# Side-chain changes in a minibinder for an Lrp/AsnC regulator

The target is an Lrp/AsnC family transcriptional regulator from a Candidatus Woesearchaeota archaeon.

Target sequence: MAAEVYILIITKYGTKKEVSEKLLNFENIENIHELYGQYDIIIKIKSESMEKLEEFIHNNIRNIPEIEATETLVISDVPKPD

Starting binder, the first reference: DKKDKNVSIYVLEDKDGNYVPFVLDKNGNLEIAMSVGVTAVKVVDDDGNVVGARITFPGETEPVVVEIDKDNRLRLAKPYPGYTLTDVPVQ

Backbone model:
């Protein structure tokens, strides 16, 4: 059961570029966008399952000390109206 | 590559701080990233092309409508008191 999410990331001041470059090394991150405003980075992650996704976050994202906060958002497969 | 995708990012926010990011690529493909309790329905034209979305925030019955304009930008369909749609600059 595949899982696909966006993660919003807040980094320590002045570290946005460094964190972005570290994230490039992960094969399961499909997209990385550096942002202005409340959040610093948004990434799109594809994983085999929500379970594997949670493992990736805990084992890899959490190990980046410059990341201060994350928020995970499920990508909606939004139906058309009738 | 991962950073080469040309996209526009927008955030729709209500008065309670609920937050809906949109990712719009150069071809008009719209992805909607939603927090819990938010529902969305894509709006399509007669040809089946996605032209916007209707977003219903928690506790509300009336949707907030966003539209993809002729310049491939996302806009509110009309003013909605208590809601903001913000263009988030991508570096």
């Amino acid at each position: 059961m595949a899982a696909e999410v966006y993660i919003l990331i807040i980094t320590k001041y002045g570290t946005k570029k460094e964190v972005s470059e570290k994230l490039l090394n992960f094969e399961n991150i499909e997209n990385i966008h550096e942002l202005y405003g409340q959040y610093d980075i948004i990434i799109k992650i594809k994983s085999e399952s929500m379970e594997k996704l949670e493992e990736f976050i805990h084992n890899n994202i959490r190990n980046i000390p410059e990341i201060e906060a994350t928020e995970t958002l499920v990508i909606s497969d939004v139906p058309k109206p009738d | 590559d991962k950073k080469d995708k040309n996209v526009s990012i927008y955030v729709l926010e209500d008065k309670d701080g609920n937050y809906v990011p949109f990712v719009l690529d150069k071809n008009g493909n719209l992805e909607i990233a939603m927090s819990v309790g938010v529902t969305a329905v894509k709006v399509v034209d007669d040809d089946g092309n996605v032209v916007g979305a209707r977003i219903t925030f928690p506790g509300e019955t009336e949707p907030v409508v966003v539209e993809i304009d002729k310049d491939n930008r996302l806009r509110l369909a009309k003013p909605y008191p208590g809601y903001t749609l913000t263009d988030v600059p991508v570096q």

All structures and binding effects described here are inferred by computation rather than measured.

## The binder's N-terminal loop and first two strands

Q: What does K2→L do in the binder's N-terminal loop?

A: Computed binding goes down, and the start remains the reference. Leucine replaces a charged side chain with a hydrophobic one, but neither design can be placed reliably on the target, so contacts cannot explain the drop.

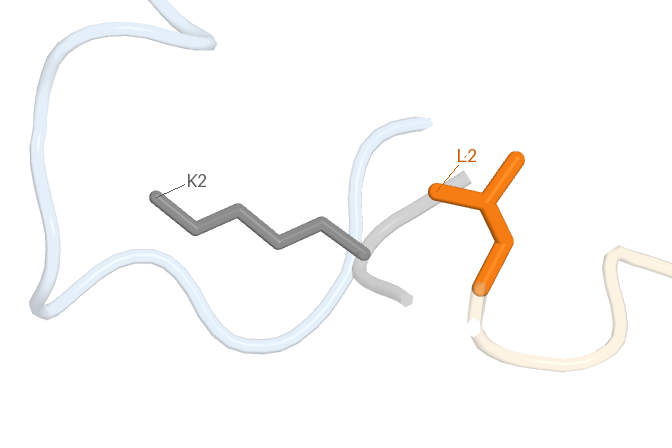
K2→L with the old binder laid onto the new pose, the old side chain gray and the new one orange; target residues, blue in close-ups, are too distant to appear here. Throughout, dashed lines are the polar contacts of just the one model drawn; a bond that most other predictions lack is treated as absent in the text.

Q: How does I9→N, in the first strand, fare?

A: Computed binding goes down, so I9 stays. The position on the target is again uncertain for both designs. Asparagine is more polar than isoleucine and less suited to a strand, which may contribute.

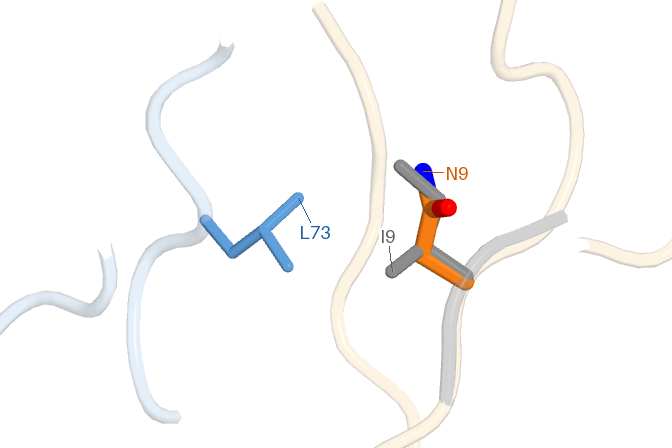
I9→N near target L73, with the old binder laid onto the new pose.

Q: What follows from P21→A in the second strand?

A: Computed binding goes up sharply, and this variant becomes the reference. The binder now has a credible placement, in which A21 only grazes target L73. So slight a contact is unlikely to account for the gain. Proline restricts the backbone and lacks the amide hydrogen used in strand pairing, so alanine probably lets the binder's sheet form more regularly.

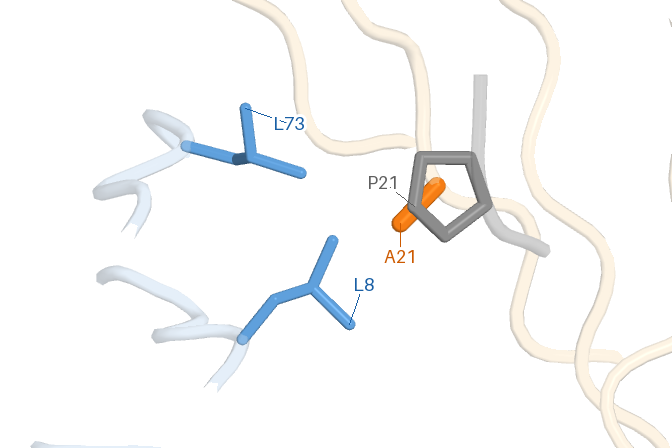
P21→A with target L8 and L73.

## Around target Y36, Y6 and V74

Q: With A21 in place, what does P89→E do in the binder's C-terminal loop?

A: Computed binding goes down steeply, and P89 is kept. Both residues lie against target Y36 and share a backbone hydrogen bond with it, and the variant adds a contact between binder V44 and target K80. These contacts do not explain the loss. Proline's rigidity may help hold this loop in shape.

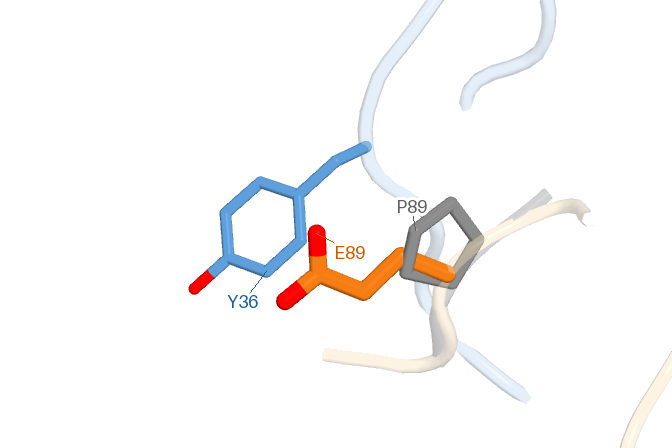
P89→E beside target Y36.

Q: Back in the second strand, what about A21→E?

A: Computed binding goes down by a wide margin, so A21 stays. Where alanine brushes target L73, glutamate rests against target Y6, hydrogen-bonds to it and forms a salt bridge with target K44. However, the binder sits differently, so these are not simple additions to the old interface. The reference arrangement may have no room for a longer, charged side chain here.

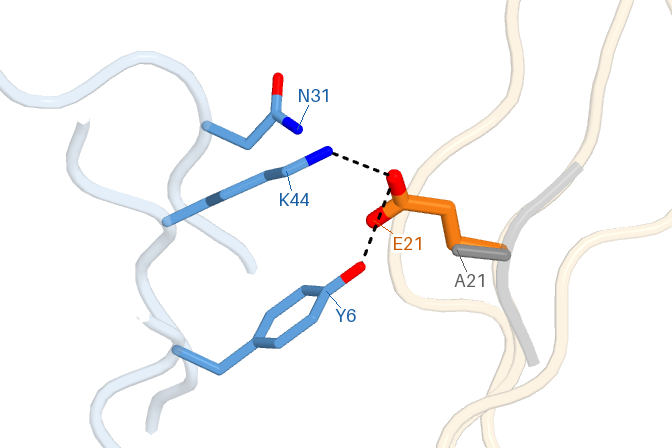
A21→E with target Y6, N31 and K44, the old binder laid onto the new pose.

Q: How does M34→Y in the third strand compare with the reference?

A: Computed binding goes down a long way, and the change is dropped. Tyrosine keeps methionine's backbone hydrogen bond with target V74 and its contact with target S76, and also leans on V74. Elsewhere, binder Y19 shifts from target L73 to Y39, and binder K2 loses touch with target E30. The bulky ring may be unsettling other parts of the interface.

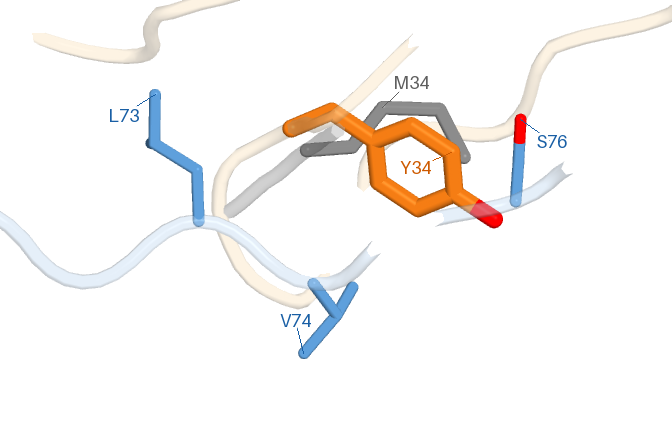
M34→Y with target L73, V74 and S76.

## Around target E71 and H33

Q: What is the effect of Y19→K in the second strand?

A: Computed binding goes up, and K19 joins A21 in the reference. Tyrosine lies against target E71 and L73. Lysine keeps both contacts, reaches target Y39 and forms a salt bridge with E71. Its hydrocarbon stem and positive tip plausibly suit this mix of nonpolar and acidic surface, outweighing the contacts that binder V11 loses with target L8 and Y39.

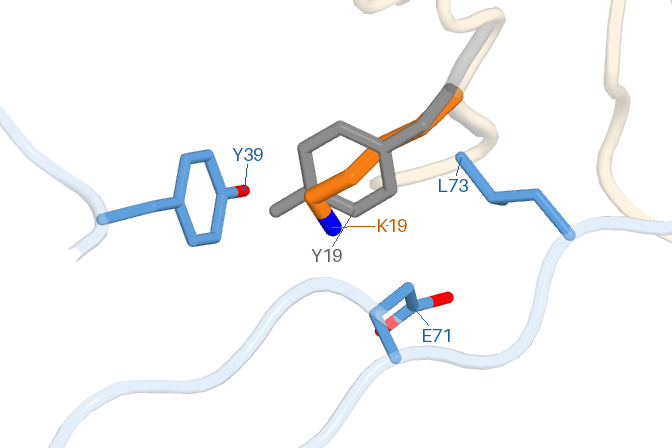
Y19→K with target Y39, E71 and L73.

Q: What happens with K3→R in the N-terminal loop?

A: Computed binding holds about level, and K3 stays. Lysine touches target L24 and I32. Arginine keeps I32 but trades L24 for a hydrogen bond to target S20 and a salt bridge with target E34. Polar contacts must compete with water, which may be why the exchange brings no clear gain.

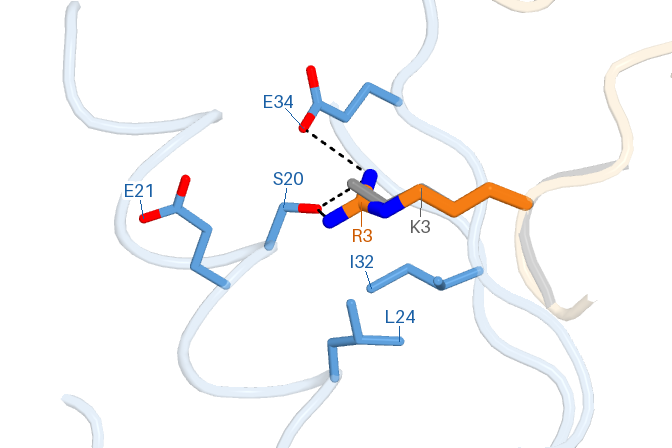
K3→R among target S20, E21, L24, I32 and E34.

Q: And D4→S, next along that loop?

A: There is little change in computed binding, so the reference keeps D4. Either residue hydrogen-bonds to target H33 through its own backbone, a contact that does not appear to need the acidic side chain.

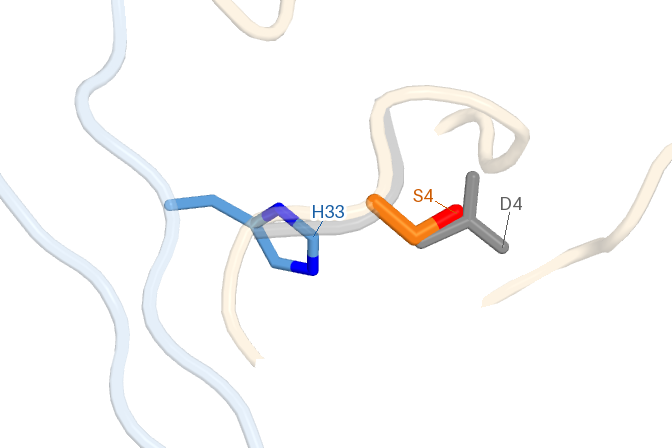
D4→S beside target H33.

## Along the target from L73 to K80

Q: How does V20→W in the second strand turn out?

A: Computed binding goes down heavily, and V20 is retained. Tryptophan, like valine, makes only glancing contact with target L73. Binder A33 loses its contact with target Y6, while binder K42 gains one with target K80. The large ring may disturb the binder's own packing, though the contacts do not establish this.

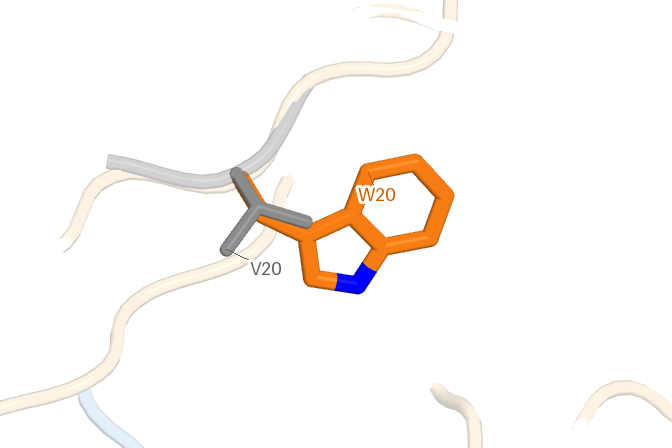
V20→W, with no target residue near enough to be drawn.

Q: What does V44→H do in the fourth strand?

A: Computed binding stays much the same, and V44 remains. Valine rests against target K80, whereas histidine finds no lasting partner on the target. That contact therefore seems to contribute little by itself.

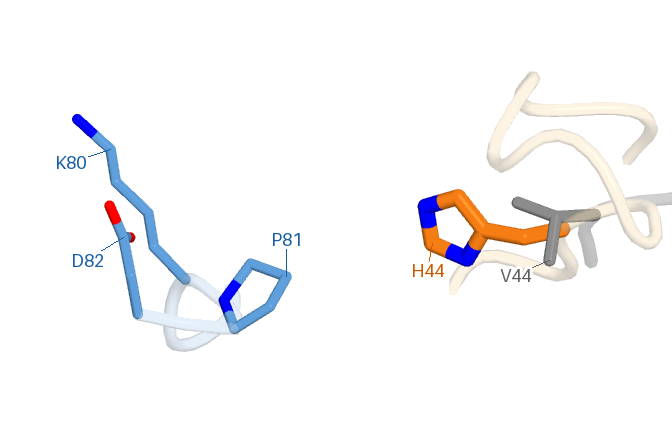
V44→H with target K80, P81 and D82.

Q: Returning to the third strand, what comes of M34→I?

A: Computed binding is essentially unchanged, so M34 stays. Isoleucine preserves the backbone hydrogen bond with target V74 and the contact with target S76, although binder E31 parts from target I75. Methionine, isoleucine and tyrosine all make that backbone bond, so tyrosine's poor showing more likely reflects its bulky ring.

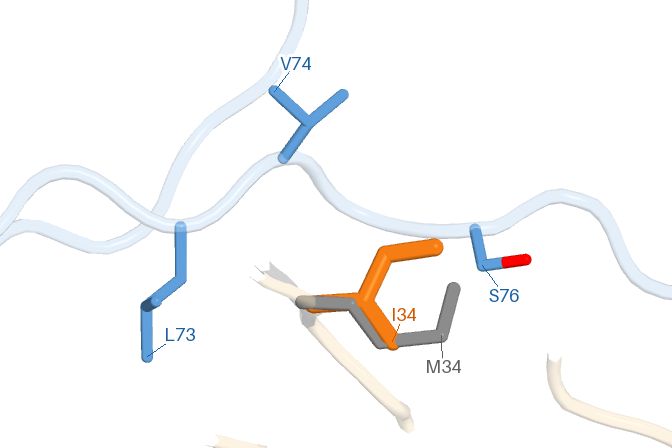
M34→I with target L73, V74 and S76.

## The target loop from Y36 to Y39

Q: What results from V88→Y in the binder's C-terminal loop?

A: Computed binding goes up, and the reference now carries Y88 along with K19 and A21. Valine meets only target L35, while tyrosine also spreads across target G37, Q38 and Y39. Its broad ring probably helps by covering loop surface beyond valine's reach. Meanwhile, binder V11 regains contact with target L8, and binder Q91 loses contact with target L35.

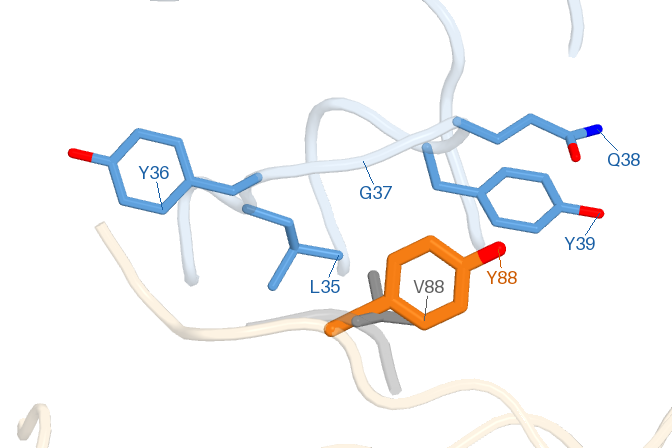
V88→Y with target L35, Y36, G37, Q38 and Y39.

## The target's C-terminal tail

Q: How does K42→W in the fourth strand fare?

A: Computed binding hardly moves, and K42 is kept. Both side chains lie against target V78 and K80. Tryptophan adds a hydrogen bond to the V78 backbone, and its own backbone bonds to that of target P79. Binder I9 loses contact with target H33, which may offset these additions.

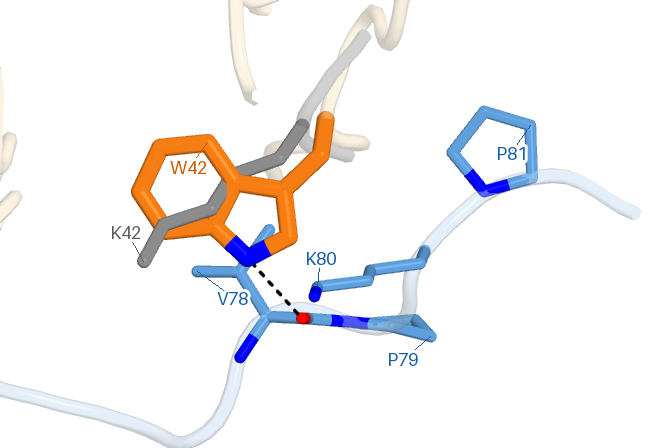
K42→W with target V78, P79, K80 and P81.

Q: What about its neighbor, V41→I?

A: Computed binding is about the same, leaving V41 in place. The slightly longer isoleucine keeps valine's contact with target P81 and also reaches P79. A chain end is often mobile, so covering more of it may be worth little.

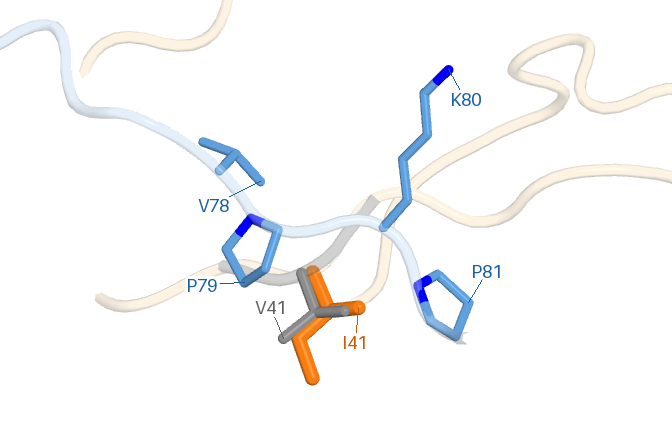
V41→I alongside target V78 through P81.

Q: What is the effect of K42→F?

A: Computed binding again holds steady, and the reference keeps K42. Phenylalanine retains the contact with target V78 but gives up K80. Since lysine, tryptophan and phenylalanine fare alike, neither the positive charge nor this K80 contact appears essential.

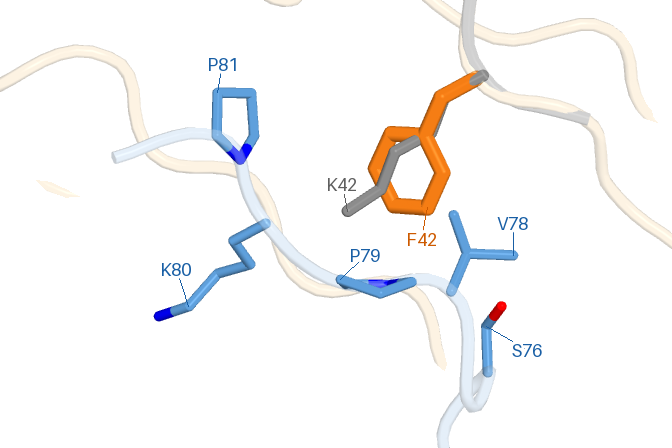
K42→F with target S76, V78, P79, K80 and P81.

## The interface as a whole

The best design combines P21→A, Y19→K and V88→Y. Its computed binding is far above that of the start, and its interface is predicted with confidence.

Final sequence: DKKDKNVSIYVLEDKDGNKVAFVLDKNGNLEIAMSVGVTAVKVVDDDGNVVGARITFPGETEPVVVEIDKDNRLRLAKPYPGYTLTDYPVQ

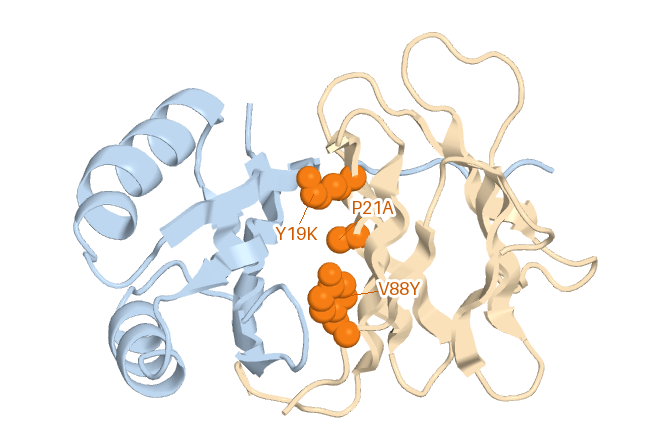
The final complex, with the target pale blue, the binder pale orange and the side chains that differ from the start as orange spheres.

The predictions favor a binder that lays nonpolar side chains over the target's strands: binder I9 on target H33 and I42, V11 on L8, V23 on Y6, and A33 on Y6, L73 and I75. Backbone hydrogen bonds tie binder K2, M34, P89 and Q91 to target I32, V74, Y36 and E34, respectively, and binder E31 pairs with target K44. Several of these positions are never varied, so their individual weight is uncertain.

Among the binder side chains compared, the predictions prefer a small alanine at 21, a positive lysine at 19 facing target E71, and an aromatic tyrosine at 88 over the target's G37 to Y39 loop. They also favor keeping lysine at 2, isoleucine at 9, valine at 20, proline at 89, and methionine or isoleucine at 34. Positions 3, 4, 41, 42 and 44 tolerate the changes tried, and extra contacts with the target's tail bring no clear predicted benefit.

The predictions weigh most heavily against proline or glutamate at binder position 21, tryptophan at 20, tyrosine at 34 and glutamate at 89. Leucine at 2 and asparagine at 9 are also disfavored, though only in designs whose placement on the target is uncertain.